User: What surface does this nanobody cover on the BRCT domain of Mycobacterium leprae DNA ligase?

Target: SVLPTCEGLTIVVTGSLAGFSRDDAKEAIVARGGKVAGSVSKKIAYVVVGDLPGYKYDKAVELGVPILNEDGFRLLLEQGPPVQQVVD

Starting nanobody: QVQLQESGGGLVQAGGSLRLSCAKSGRTSSPYAMGWFRQAPGKEREFVAAIRMSDGSTNYADSVKGRFTILRDKGMNTAYLQMNSLEPEDTAVYYCAAIILIRRTGLYYPFWGQGTQVTVSS

Reply: It covers the target helix bearing Tyr57, Val61 and Glu62, and the loop from Pro66 to Asn69, where the nanobody's CDR3 forms backbone hydrogen bonds. Numbering is sequential along each chain, not an antibody scheme. All structures and binding effects here are computed and would need experimental confirmation.

User: In the binder, Ala33 has no steady target contact and Tyr109 rests on target Pro66. Does mutating Ala33 to Asp and Tyr109 to Glu tighten binding?

Reply: Yes, predicted binding is much tighter, and this becomes the working design. Asp33, in CDR1, hydrogen-bonds to target Tyr57, while Glu109, in CDR3, has no steady partner. The new bond may explain the gain, but neither mutation is tested alone.

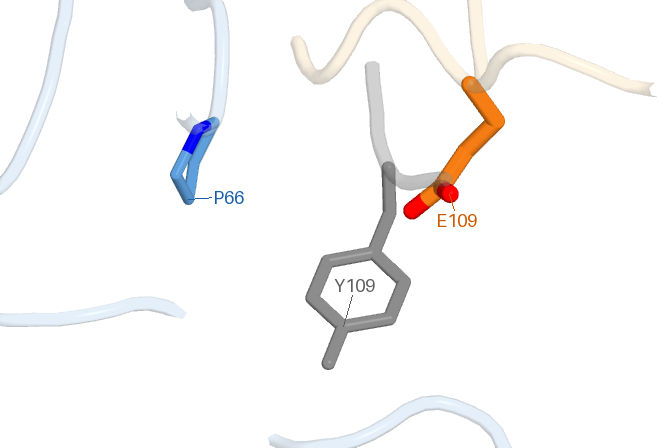
Binder Tyr109 to Glu near target Pro66, with the old side chain gray, the new one orange and target residues blue. In every panel, a dashed line is a polar contact in that particular model; the text goes by what most predictions agree on, which may be fewer bonds.

User: Binder Gly106 shares a backbone hydrogen bond with target Asn69. Is the Gly106 to His mutant stronger or weaker than the working design?

Reply: Weaker, by prediction, so Gly106 stays. Histidine keeps the bond and reaches target Asp71, Gly72 and Leu75, but binder Thr105 loses target Pro82. This stretch of CDR3 may need glycine's flexibility or small size.

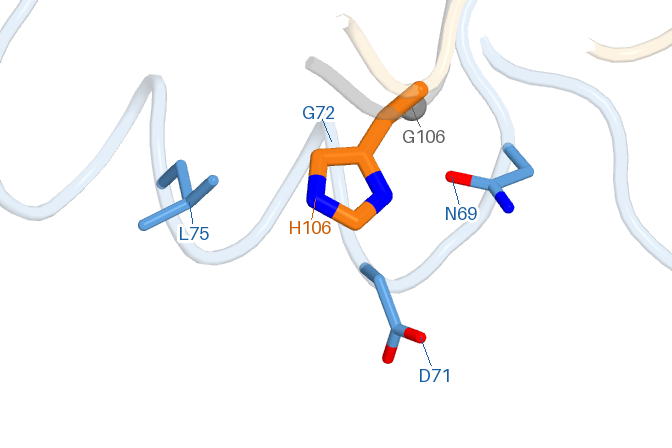
Binder Gly106 to His beside target Asn69, Asp71, Gly72 and Leu75.

User: Ile99, in CDR3, touches target Val61. Is Ile99 to Arg expected to increase affinity?

Reply: Yes, an increase is expected, and Arg99 joins the working design. It retains Val61, reaches target Ile67 and hydrogen-bonds to the backbone of target Val65. Arginine probably suits this spot by combining a long nonpolar stem with a hydrogen-donating tip.

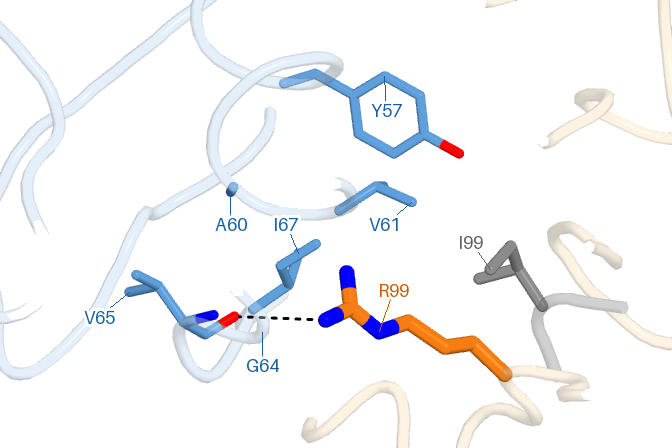
Binder Ile99 to Arg near target Val61, Val65 and Ile67.

User: With binder Arg99 engaging those three target residues, what does Arg99 to Glu do to complex formation?

Reply: It is predicted to be strongly disfavored, so Arg99 stays. No reliable bound arrangement emerges. Glutamate is shorter and cannot donate a hydrogen bond to a backbone carbonyl, so its charge may be stranded beside nonpolar residues.

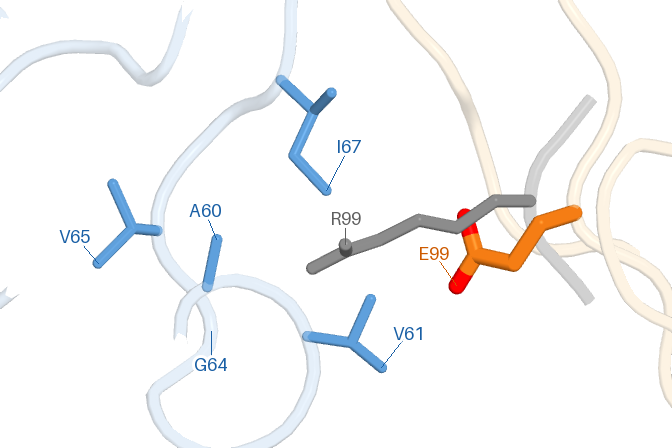
Binder Arg99 to Glu near target Val61, Val65 and Ile67.

User: Binder Arg52, in CDR2, lies against target Tyr57, and binder Leu107 against target Tyr46 and Leu68. Would Arg52 to Tyr with Leu107 to Gln disrupt binding?

Reply: Yes, severe disruption is predicted, and both are dropped. The binder's placement is too uncertain to read contacts from, and this pair alone cannot show which mutation is responsible.

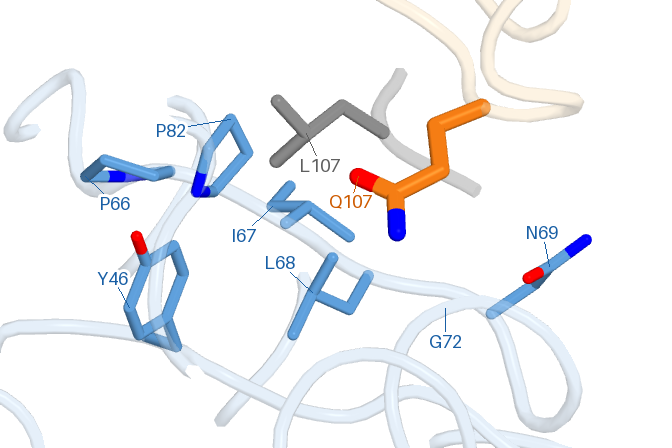
Binder Leu107 to Gln, overlaid on the earlier pose, near target Tyr46 and Leu68.

User: Does binder Arg52 to Tyr alone, changing that contact with target Tyr57, weaken the interaction?

Reply: Yes, the modelled interaction weakens greatly, so Arg52 stays. Tyrosine still meets Tyr57 and adds a hydrogen bond to target Asp58, so the contacts do not explain the loss.

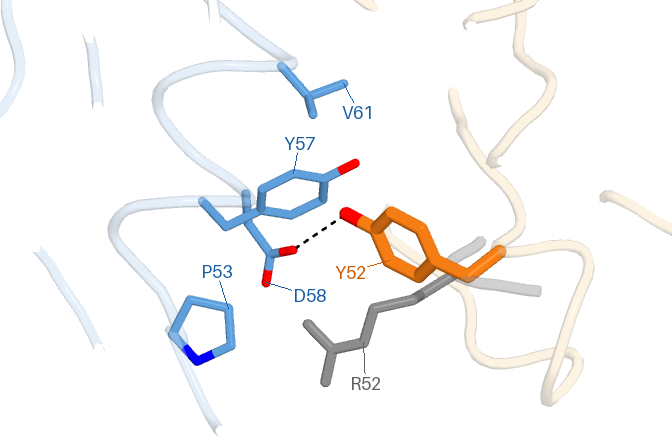
Binder Arg52 to Tyr beside target Tyr57 and Asp58.

User: In CDR3, Thr105 touches target Pro82, and Leu107 touches target Tyr46 and Leu68. Does Thr105 to Met with Leu107 to Gln bind more tightly?

Reply: No, predicted binding is far weaker, and the working design stands. The binder shifts, with Met105 on target Asp71 and Gln107 on Leu68 and Pro82, while binder Tyr108 loses target Leu68 and Asn69. Polar glutamine may suit this nonpolar patch poorly, though its effect is not isolated.

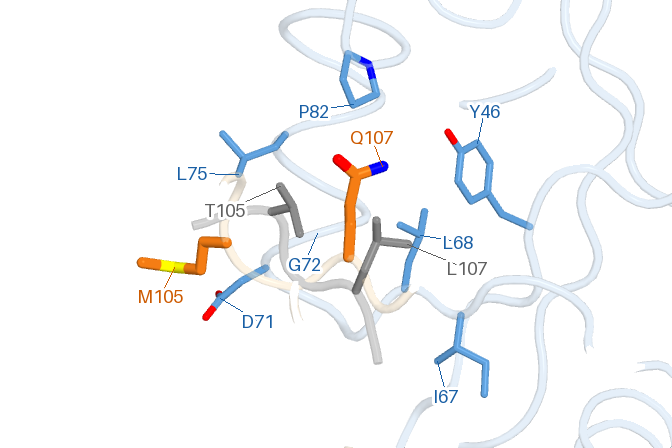
Binder Thr105 to Met and Leu107 to Gln near target Leu68, Asp71 and Pro82.

User: In CDR2, Arg52 meets target Tyr57, and Asn59 hydrogen-bonds to the backbone of target Asp58. Is Arg52 to Tyr with Asn59 to His stronger or weaker?

Reply: Much weaker in the prediction, so neither is kept. Tyr52 bonds to Asp58, while His59 touches that residue without asparagine's hydrogen bond. Tyr52 alone is already costly, so histidine's share is unclear.

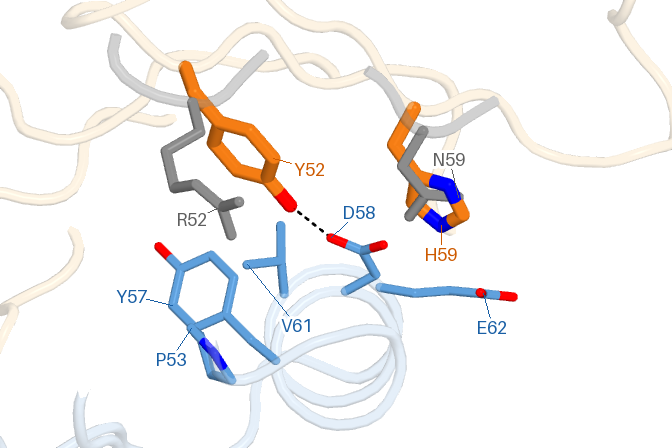
Binder Arg52 to Tyr and Asn59 to His near target Tyr57 and Asp58.

User: Binder Arg52 and Thr105 sit on target Tyr57 and Pro82, respectively. Should Arg52 to Tyr with Thr105 to Met raise affinity?

Reply: No, a large decrease is expected, and the pair is set aside. Met105 keeps Pro82, but the binder moves, Tyr52 has no steady contact, and binder Asp33 loses its hydrogen bond to Tyr57. A looser hold on the helix may be the cause.

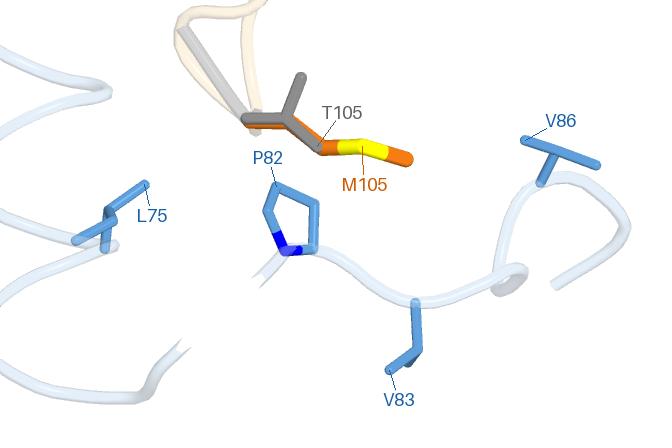
Binder Thr105 to Met near target Leu75 and Pro82.

User: Besides those contacts of binder Arg52 and Thr105, Arg99 engages target Val61, Val65 and Ile67. How do Arg52 to Tyr, Arg99 to Ile and Thr105 to Met together affect complex formation?

Reply: It is predicted to be favored, and all three enter the working design. In a shifted pose, Tyr52 lies against target Pro53 and Tyr57 and bonds to Asp58. Ile99 touches target Tyr57 and Val61, Met105 meets Pro82, and framework Phe37 and Phe47 gain contacts on the target helix.

Only position 99 differs from the previous mutant, so isoleucine makes the difference here, although arginine is preferred alongside Arg52 and Thr105. The shorter side chain may let the binder settle where Tyr52 fits.

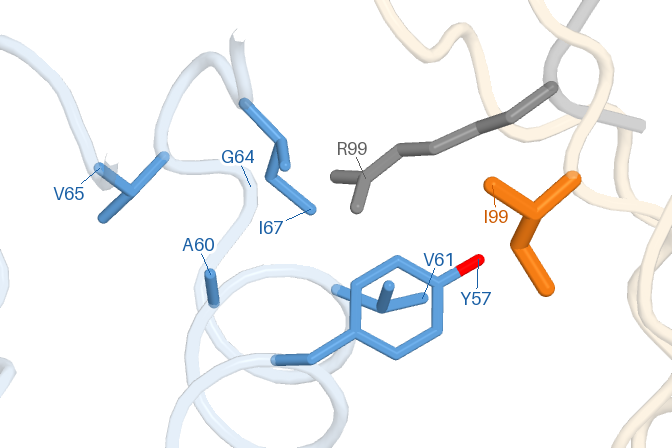
Binder Arg99 to Ile near target Tyr57, Val61 and Ile67.

User: Binder Met105 now rests on target Pro82. Would Met105 to Ala disrupt binding?

Reply: Yes, predicted binding falls, so Met105 stays. Alanine only grazes target Leu68, Gly72 and Leu75, and is probably too short to reach Pro82.

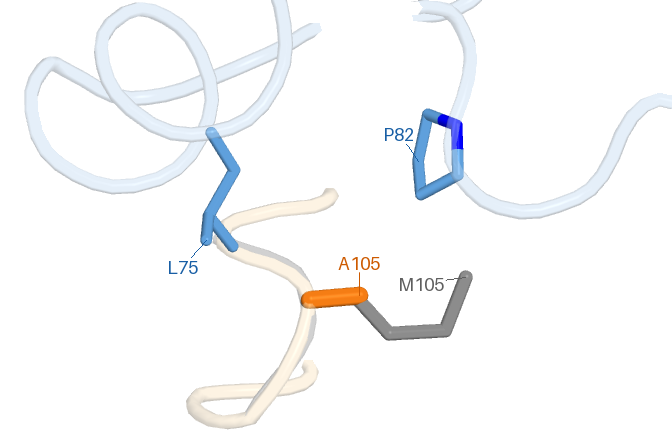
Binder Met105 to Ala near target Leu75 and Pro82.

User: Binder Tyr52 contacts target Pro53, Tyr57 and Asp58, and Met105 contacts Pro82. Does Tyr52 to Arg with Met105 to Asp weaken the interaction?

Reply: Yes, the computed interaction is much weaker, and neither is adopted. The pose changes, leaving Arg52 skimming target Leu52 and Pro53, and Asp105 skimming target Gly72 and Leu75. Lost aromatic packing and a charge beside nonpolar residues could both contribute.

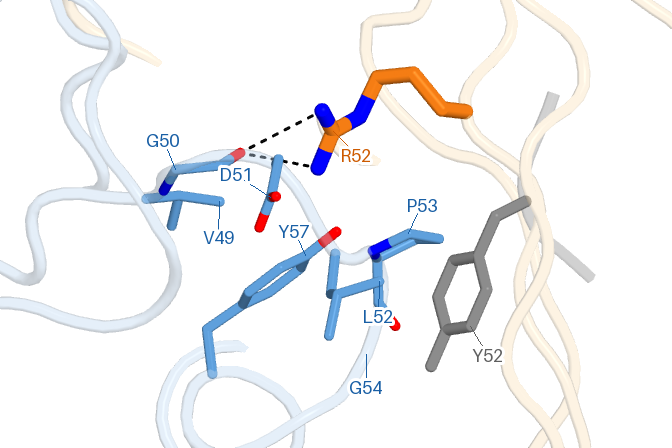
Binder Tyr52 to Arg near target Leu52, Pro53 and Tyr57.

User: Binder Tyr52 has those same partners, Leu107 touches target Leu68, and Tyr108 spans target Tyr57 and Ile67 through Asn69, with a backbone bond to Ile67. Do Tyr52 to Arg, Leu107 to Val and Tyr108 to Asn tighten binding?

Reply: No, binding is predicted to be far weaker, and the working design is unchanged. There is no dependable model of this complex. Shrinking two CDR3 side chains plausibly removes important packing, but the three effects cannot be separated.

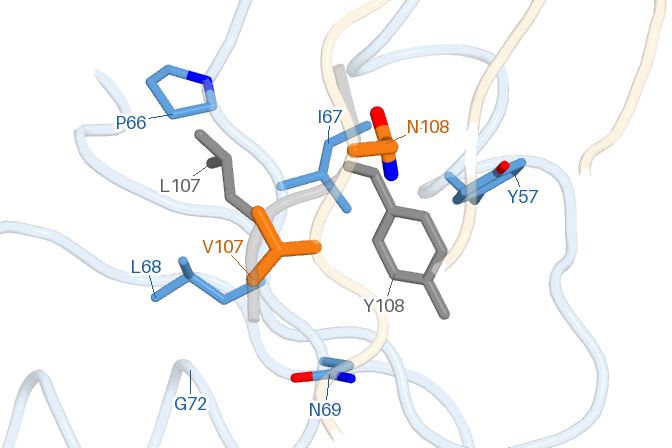
Binder Leu107 to Val and Tyr108 to Asn, overlaid on the earlier pose, near target Tyr57, Ile67 and Leu68.

User: Binder Asn59 hydrogen-bonds to target Asp58, and Met105 meets target Pro82. Is Asn59 to Val with Met105 to Trp stronger or weaker?

Reply: Far weaker, as modelled, so both are discarded. Trp105 keeps Pro82, but Val59 hardly reaches Asp58, and binder Tyr52 loses target Pro53. Valine's side chain cannot hydrogen-bond, which may matter, as may tryptophan's bulk.

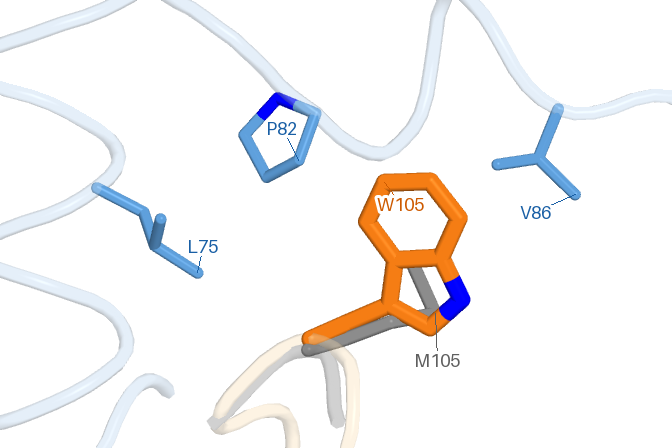
Binder Met105 to Trp near target Leu75, Pro82 and Val86.

User: In CDR3, Ile99 touches target Tyr57 and Val61, Met105 target Pro82, and Leu107 target Leu68. Are Ile99 to Leu, Met105 to Ala and Leu107 to Ile expected to increase affinity?

Reply: No, a large drop is expected, and none is kept. Leu99 and Ile107 retain those partners, but Ala105 only brushes target Gly72 and Leu75. Binder Tyr52 loses target Pro53, and binder Tyr108 loses Tyr57. Ala105 alone costs less, suggesting that altered branching at 99 or 107 adds to the loss.

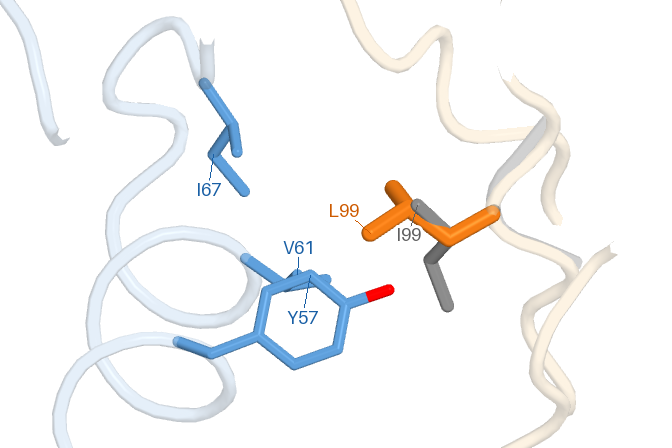
Binder Ile99 to Leu near target Tyr57, Val61 and Ile67.

User: Binder Gly106 still has its backbone bond to target Asn69. Does Gly106 to Pro favor complex formation?

Reply: It is predicted to disfavor it strongly, so glycine remains. No trustworthy pose emerges. Proline lacks an amide hydrogen and restricts the backbone, so it could break that bond or distort the loop.

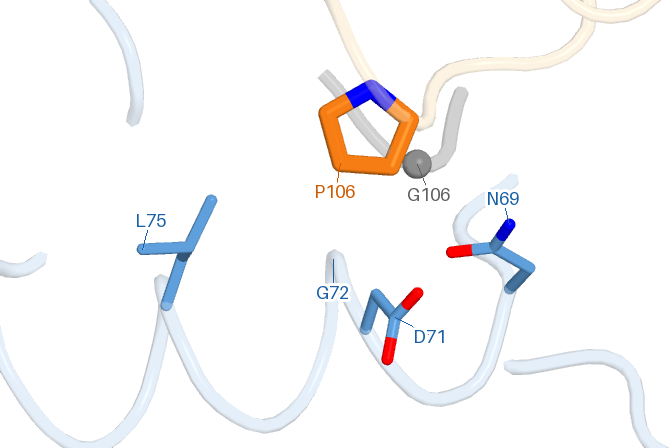
Binder Gly106 to Pro near target Asn69, Asp71 and Gly72.

User: Which design is best overall, and what does this target want from a binder?

Reply: The best carries Ala33 to Asp, Arg52 to Tyr, Thr105 to Met and Tyr109 to Glu, and is predicted to bind far better than the starting nanobody, with a confidently modelled interface.

Final nanobody: QVQLQESGGGLVQAGGSLRLSCAKSGRTSSPYDMGWFRQAPGKEREFVAAIYMSDGSTNYADSVKGRFTILRDKGMNTAYLQMNSLEPEDTAVYYCAAIILIRRMGLYEPFWGQGTQVTVSS

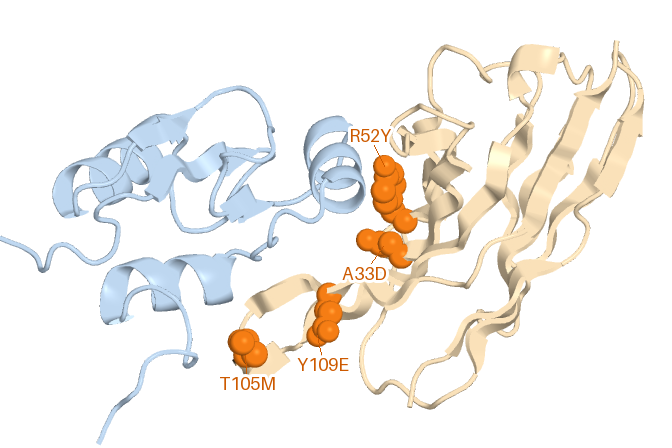
The final complex, with the target pale blue, the binder pale orange and side chains that differ from the start as orange spheres.

The predictions favor a binder that holds both helix and loop. At the helix, binder Asp33, Tyr52 and Asn59 offer hydrogen bonds to target Tyr57 or Asp58, while nonpolar Ile99, Phe37 and Trp112 of the binder cover target Val61. Along the target loop from Ile67 to Asn69, the favored binder has flexible Gly106, nonpolar Leu107 and aromatic Tyr108, with Met105 long enough to reach target Pro82.

The predictions argue against Glu99, Ala105, and histidine or proline at binder position 106. Replacements at 59, 107 and 108 also fare poorly, though only tested in combinations. Binder positions 52 and 99 are best chosen together: Tyr52 is disfavored in every mutant with Arg99, yet favored in the company of Ile99 and Met105.